Researcher: The target is a B30.2/SPRY domain-containing protein from Paramecium: MEYPDGYLLPLFSWDPKRTSTKLKLCQDQLQVIATDGSGFKSAIGDQEFTPGYKYYYEIKILKGSLIKLGVCTKNGLFQDQAFSDNEEGWAIYNGELRHNSNSTGNKYGKQYKKGDVIGVMLNMIDGQLSFSINGENQGIAFECKELKEVPLYAAIAPIYKEDGIELLMAVRED

The starting minibinder is: MKRKLTTHTRDGVSIEVWLIDEDDPNIISVEVDDEIISVRRRPGESEEETRRRLSVEARALIRKLFKERQ

The predicted pose of the binder on its target:
């Protein structure tokens, strides 16, 4: 098995200071498990993604089909909201986009489920955010200036009790 | 010889991590700022298990360095 650099030392882990208290961090802060089902709540990465670079990270879905995945600014919501509920966050949500909304978004990509590996491709040179499911590219999800002008962070938002994800790898692409 | 493995950035402070070429294939080493972390593969340990031990130590050091610089 080959181990690209991002698997040896992921660029980030989940930040205890910006993770909902309703989420448990496991496996040296690489796993996030929801401890209740009271609604969306978020975990945010501890490493900023800097404008002018490209980043890639992979999330394995341990349980749950309604987990939101994406990026946010330093002001990402987390305690009792999805990071994508306001203008500070961008996410996919099981075949739909979410940005500045808790209820609506355009169709995008396939639905994902337990066992799937979601790739997140952030291009901060061109301001593009794209996703893959089990290696299959789903196309550009978002393209806007906000995705290349300020530091961004990885973010995920489970909703149901025992929903869970694991960060598999993360890298800055040079 | 070494090559840049990754750069961690937080609040405008950056910490570079470098992968160090080791002649001994049983040793994996990284340089985090000015500190070197090395792990040696244990008898019966897979390469994945050895890399995981290195990763845990490296992340611990990185977290410590950011805490000290805040």
């Amino acid at each position: 098995m080959e181990y690209p650099d991002g698997y040896l030392l992921p660029l980030f882990s989940w930040d205890p200071k910006r993770t909902s208290t309703k989420l448990k961090l496991c496996q040296d802060q690489l796993q996030v498990i929801a401890t209740d089902g009271s609604g969306f709540k978020s975990a945010i990465g501890d490493q900023e993604f800097t404008p002018g670079y490209k980043y890639y990270y992979e999330i394995k879905i341990l349980k749950g089909s309604l987990i939101k995945l994406g990026v946010c600014t330093k002001n990402g919501l987390f305690q009792d909201q999805a990071f994508s509920d306001n203008e500070e966050g961008w996410a996919i949500y099981n075949g739909e986009l979410r940005h500045n909304s808790n209820s609506t978004g355009n169709k995008y990509g396939k639905q994902y489920k337990k066992g799937d590996v979601i790739g997140v491709m952030l291009n901060m040179i061109d301001g593009q955010l794209s996703f893959s499911i089990n290696g299959e590219n789903q196309g550009i999800a978002f393209e806007c200036k906000e995705l290349k002008e300020v530091p961004l962070y990885a973010a995920i938002a489970p909703i149901y009790k025992e929903d869970g994800i694991e960060l598999l790898m993360a890298v800055r692409e040079d | 010889m070494k090559r840049k493995l990754t750069t961690h950035t937080r609040d405008g402070v950056s910490i570079e991590v470098w992968l160090i070429d080791e002649d001994d294939p049983n040793i994996i080493s990284v340089e985090v700022d000015d500190e070197i972390i090395s792990v040696r593969r244990r008898p019966g340990e897979s390469e994945e298990e050895t890399r995981r031990r290195l990763s845990v130590e490296a992340r611990a050091l990185i977290r410590k360095l950011f805490k000290e610089r805040q």

Modeller: All the structures and binding changes here are computed predictions, not laboratory measurements.

Researcher: What does p.Thr7Asp + p.Arg59His do to the binder?

Modeller: The pair is predicted to be severely damaging. Thr7, on the binder's first strand, only grazes the target's Leu11 and Arg172, while Arg59, on its helix, forms a salt bridge with target Asp28 and rests against Leu30. The mutant has no reliable placement. A shorter, mostly neutral histidine would replace that bridge poorly, but either mutation could be responsible.

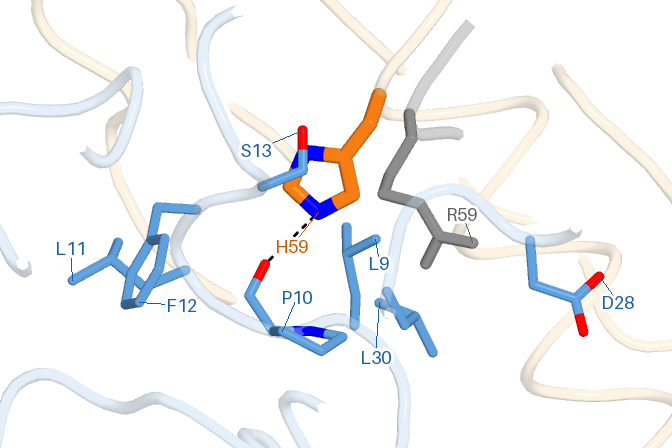
Binder p.Arg59His near target Asp28 and Leu30, with the old side chain gray, the new one orange and target residues blue. Only one of the repeated predictions is pictured each time, with dashes for its possible hydrogen bonds; the text follows the consensus of the predictions, so the two can differ.

Researcher: And p.Thr7Gln + p.Arg59Trp?

Modeller: This is predicted to be damaging, though less so, and its position on the target is also uncertain. Tryptophan offers a greasy surface but no charge for the target's Asp28. Again the two effects cannot be separated.

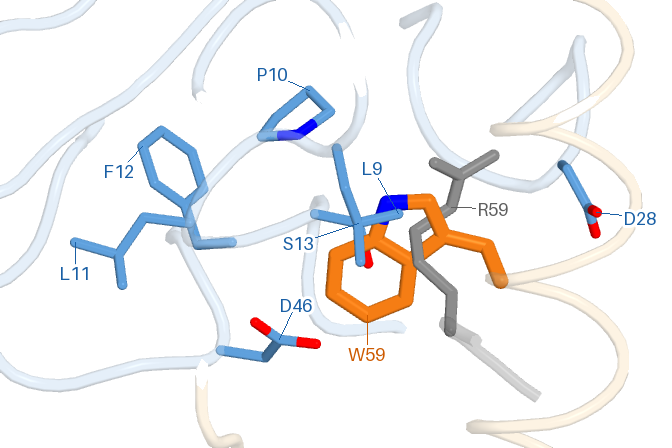
Binder p.Arg59Trp with target Leu11, Ser13 and Asp28.

Researcher: What about p.Thr9Pro, on the first strand?

Modeller: The prediction is heavily damaging. The backbone of binder Thr9 hydrogen-bonds to target Gln47 and Glu48, and the residue lies against Glu48. Proline lacks an amide hydrogen and distorts strands, which may be why no convincing complex emerges.

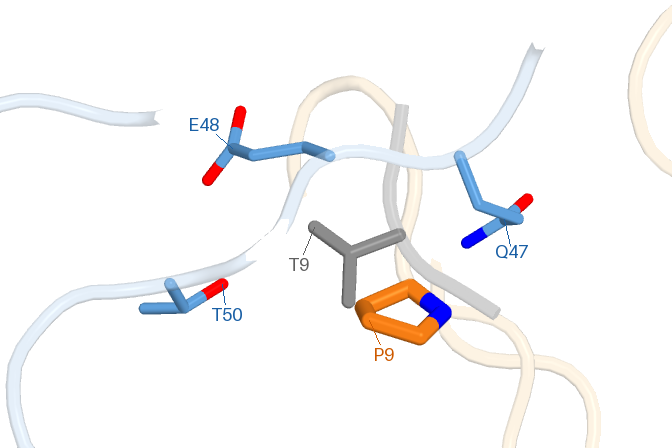
Binder p.Thr9Pro beside target Gln47, Glu48 and Thr50.

Researcher: How does p.Ser55Ala fare in the helix?

Modeller: It is predicted to be advantageous and becomes the best design so far. Binder Ser55 hydrogen-bonds to the backbone of target Leu8, whereas alanine just brushes Leu8 and Leu9. Elsewhere, binder Asp11 gains a backbone hydrogen bond to target Glu48. Alanine favors helices and suits leucine neighbors, which perhaps outweighs the lost bond.

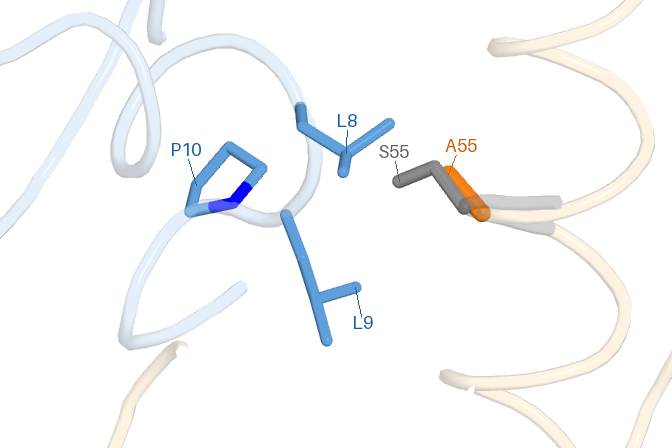
Binder p.Ser55Ala by target Leu8, Leu9 and Pro10.

Researcher: With Ala55 in place, what about p.Arg10Gly + p.Arg59Glu?

Modeller: Together they are predicted to be very damaging. Binder Arg10, on the first strand, lightly touches target Asp46, Gln47 and Glu48, and Arg59 bridges to Asp28. The mutant finds no dependable binding position. Glutamate could repel Asp28 and glycine could loosen the strand, but neither is tested alone.

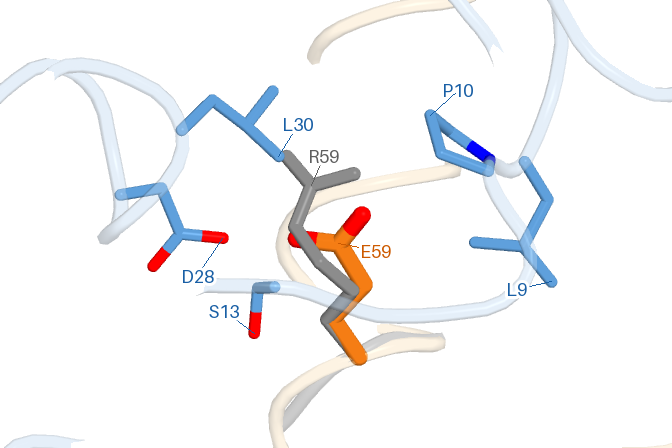
Binder p.Arg59Glu, laid onto the earlier design's pose, near target Asp28 and Leu30.

Researcher: What happens with p.Phe66Asn, near the end of the helix?

Modeller: An advantageous change is predicted, and it joins Ala55 in the best design so far. Binder Phe66 leans on target Gln47, while asparagine hydrogen-bonds to it, plausibly a better match for a polar amide. Binder Arg10 also gains a hydrogen bond to the backbone of target Asp46, though it now lies near the like-charged Arg18.

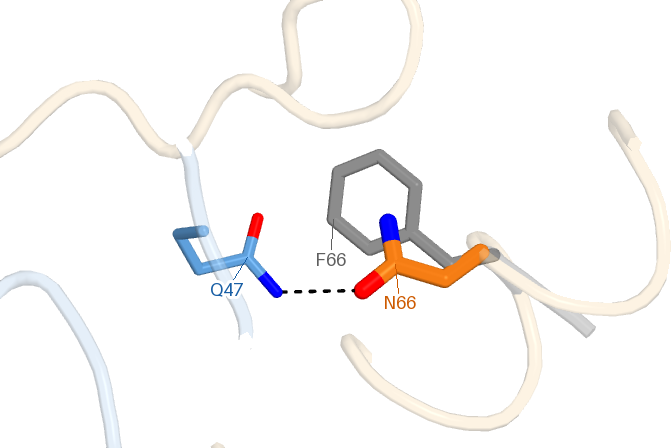
Binder p.Phe66Asn next to target Gln47.

Researcher: And p.Thr7Glu on that background?

Modeller: It is predicted to be damaging. Where binder Thr7 hardly meets the target, glutamate makes a salt bridge with Arg172, but binder Asn66 loses its bond to Gln47. Threonine's liking for strands may matter more than the new charge pair, which would also fit the earlier mutants carrying Asp7 and Gln7.

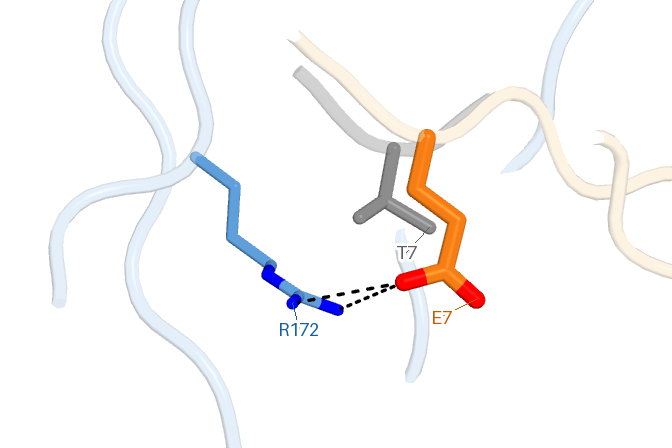
Binder p.Thr7Glu with target Arg172.

Researcher: What about p.Leu5Phe, on the same strand?

Modeller: This one is predicted to be strongly damaging. Binder Leu5 sits against target Asp5 and Leu8, and phenylalanine keeps both and adds Leu9. The contacts don't explain the setback, although a rigid ring may fit less comfortably.

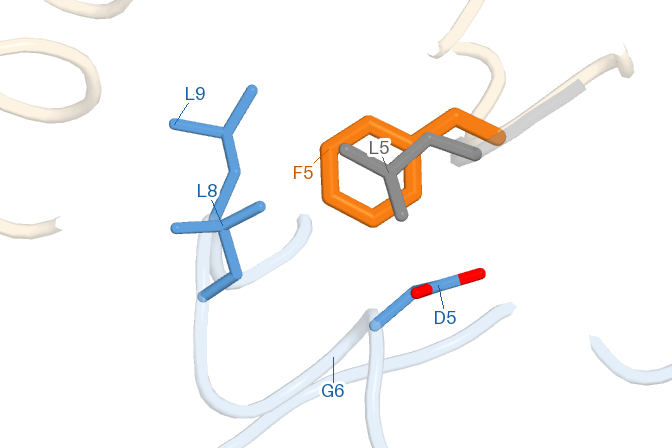
Binder p.Leu5Phe among target Asp5, Leu8 and Leu9.

Researcher: How about p.His8Tyr?

Modeller: Tyrosine is predicted to be tolerated, with no real change, so His8 stays. This first-strand histidine hydrogen-bonds to the backbone of target Pro10 and Leu11 and nestles against Leu11 and Gln47. Tyrosine keeps that packing and the Pro10 bond, drops the Leu11 bond and reaches Leu9. Binder Asp11 also no longer sits close to the like-charged target Glu48. Another polar ring can apparently do much the same job.

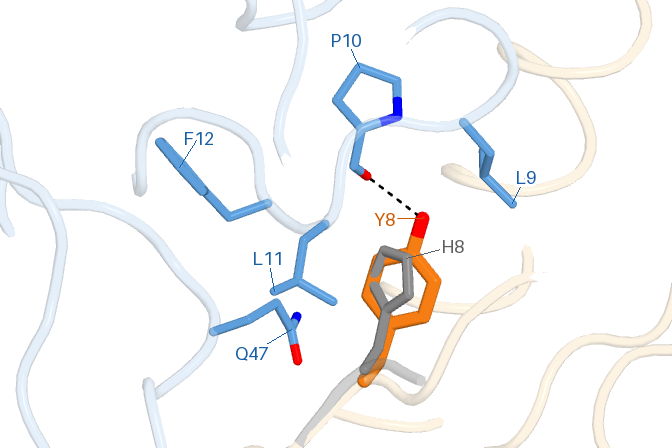
Binder p.His8Tyr with target Leu9, Pro10, Leu11 and Gln47.

Researcher: And p.Pro43Glu?

Modeller: It is predicted to be tolerated, making little difference, and is not carried forward. Position 43 lies in a binder loop, where neither residue keeps any lasting contact with the target.

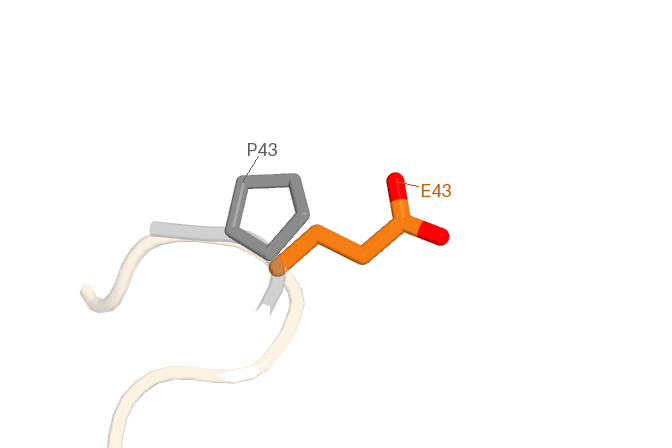
Binder p.Pro43Glu, with no target residue close enough to be drawn.

Researcher: What does p.Thr9Gln do?

Modeller: The predicted effect is severely damaging. Glutamine preserves binder Thr9's backbone bonds to target Gln47 and Glu48 and its packing on Glu48, yet binder Asn66 loses its bond to Gln47. The local contacts give no explanation. Since proline also fares badly, branched threonine may help hold the strand in shape.

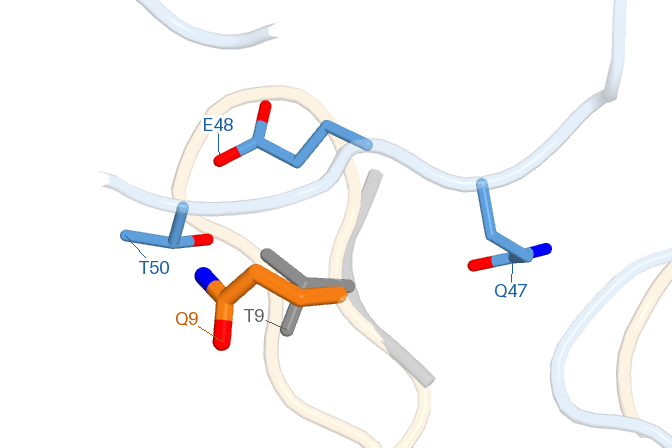
Binder p.Thr9Gln alongside target Gln47, Glu48 and Thr50.

Researcher: What about p.His8Val?

Modeller: Valine is predicted to be highly damaging, leaving the binder's placement in doubt. Its short side chain cannot hydrogen-bond to the backbone of target Pro10, as histidine and tyrosine do, and probably covers less of Leu11 and Gln47.

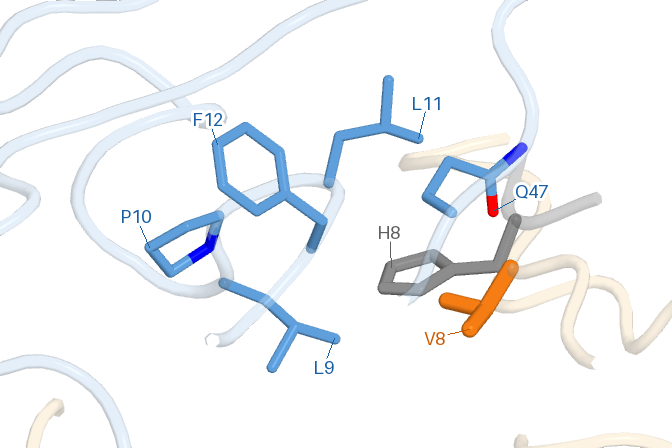
Binder p.His8Val near target Pro10, Leu11 and Gln47.

Researcher: In the helix, how does p.Arg51Tyr do?

Modeller: It is predicted to be very damaging. Binder Arg51 hydrogen-bonds to target Tyr3 and lies along Tyr3 and Leu8, while tyrosine retains only Leu8. Farther along the helix, Arg59 loses contact with target Leu30 and Asn66 its bond to Gln47, suggesting that the ring shifts how the helix sits.

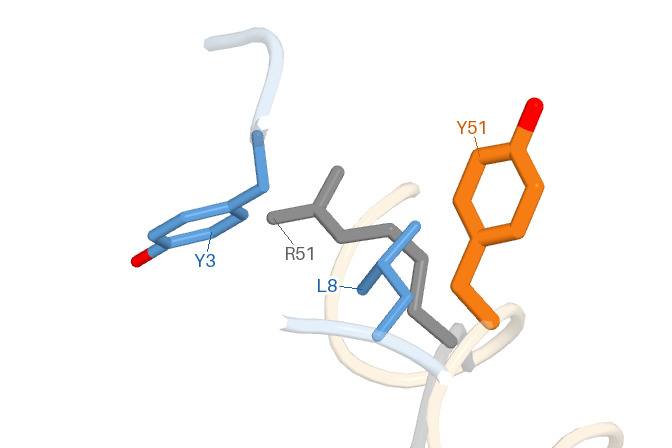
Binder p.Arg51Tyr beside target Tyr3 and Leu8.

Researcher: And p.Arg63Gln?

Modeller: Here the prediction is strongly damaging. From the binder's helix, Arg63 forms a salt bridge with target Asp28, hydrogen-bonds to that residue's backbone and to Ser13, and touches Gln29. The mutant yields no trustworthy arrangement, probably because glutamine lacks both the reach and the charge for that network.

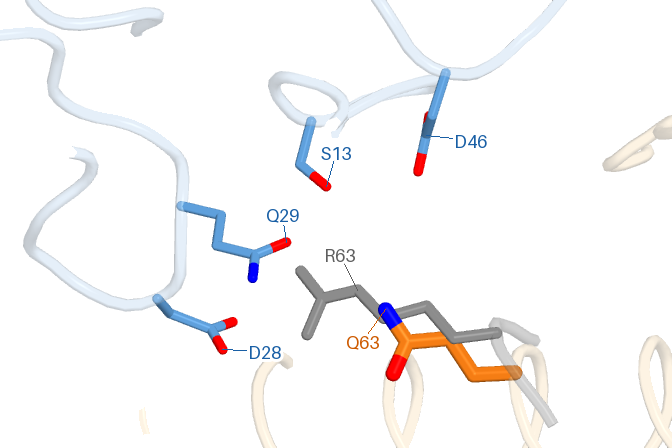
Binder p.Arg63Gln with target Ser13, Asp28 and Gln29.

Researcher: What about p.Arg63Trp?

Modeller: Tryptophan is also predicted to be severely damaging, and its complex is uncertain too. It is large, but uncharged and has just one side-chain hydrogen-bond donor, so bulk seems no substitute for arginine's bonds to target Ser13 and Asp28.

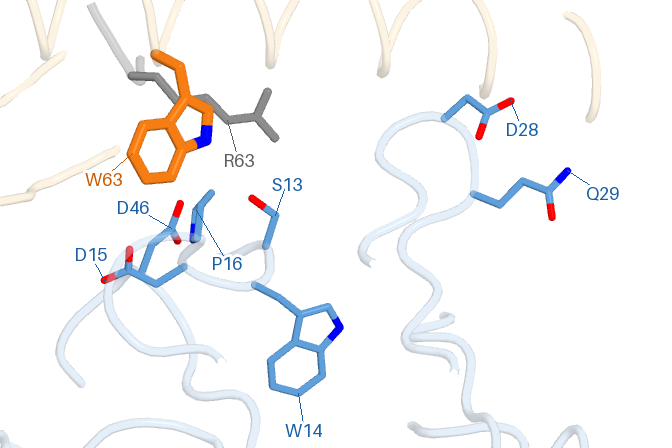
Binder p.Arg63Trp near target Ser13, Asp28 and Gln29.

Researcher: How does p.Arg51Ile fare?

Modeller: It is predicted to be heavily damaging, with no clear docking position to replace binder Arg51's contacts with target Tyr3 and Leu8. Like tyrosine, isoleucine removes a flexible, positively charged chain, so a hydrophobic surface alone appears insufficient.

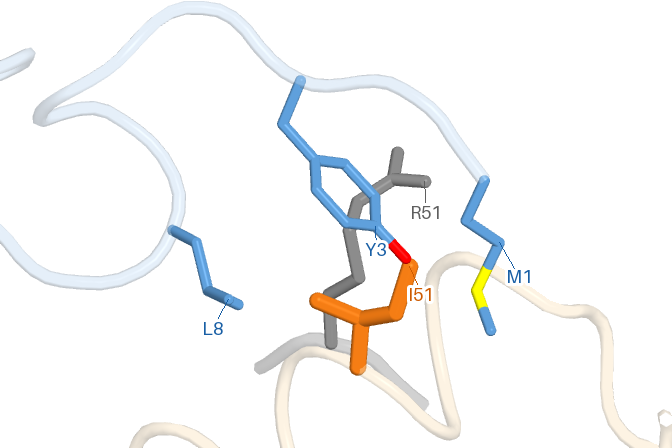
Binder p.Arg51Ile by target Met1, Tyr3 and Leu8.

Researcher: And p.Lys4Leu + p.Arg51Lys?

Modeller: The combination is predicted to be advantageous and becomes the best design so far. Binder Lys4, on the first strand, sits near the like-charged target Arg172, whereas leucine is neutral and just skims target Asp5. Lys51 gives up target Tyr3 but stays against Leu8, so the Tyr3 bond looks dispensable. Relieving repulsion while keeping a long, positive chain at 51 could explain the gain, but neither mutation can be credited alone.

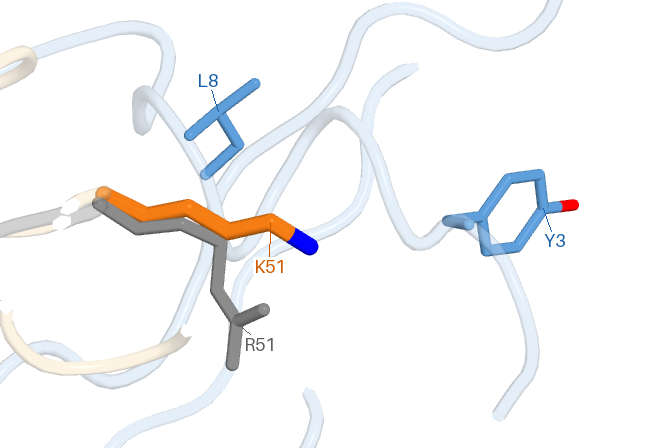
Binder p.Arg51Lys with target Tyr3 and Leu8.

Researcher: Which design is best overall?

Modeller: The one carrying p.Lys4Leu + p.Arg51Lys + p.Ser55Ala + p.Phe66Asn. It is predicted to bind far better than the starting design, with a confidently modelled interface. Its sequence is: MKRLLTTHTRDGVSIEVWLIDEDDPNIISVEVDDEIISVRRRPGESEEETKRRLAVEARALIRKLNKERQ

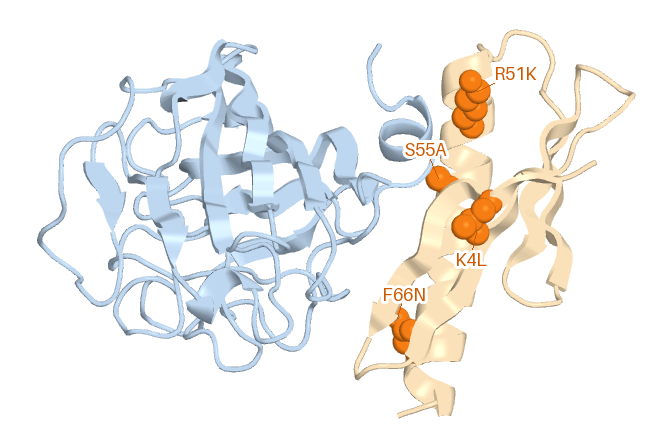
The whole final complex, with the target pale blue, the binder pale orange and the side chains that differ from the start as orange spheres.

Researcher: So what does this target want from a binder?

Modeller: The predictions favor a strand and a helix working together. On the binder's strand, they favor leucine at 5 against the target's Leu8 and Leu9, a hydrogen-bonding ring at 8 for the Pro10 backbone, and threonine at 7 and 9, the latter bonding through its backbone to Gln47 and Glu48. Binder Arg3 pairs with target Asp5, though it is never varied.

On the helix, they favor arginine at 63 for target Asp28 and Ser13, and probably at 59 too, although that position only changes in double mutants. Alanine suits 55, beside the target's leucines, and asparagine suits 66, opposite Gln47. Position 51 seems to need a long, positive side chain, with lysine favored in combination with leucine at 4.

The predictions argue against removing the positive charges facing target Asp28, and against phenylalanine at binder position 5, valine at 8, proline or glutamine at 9, and tyrosine or isoleucine at 51. They also warn against trusting an added contact by itself, since glutamate at 7 gains a salt bridge and still weakens predicted binding.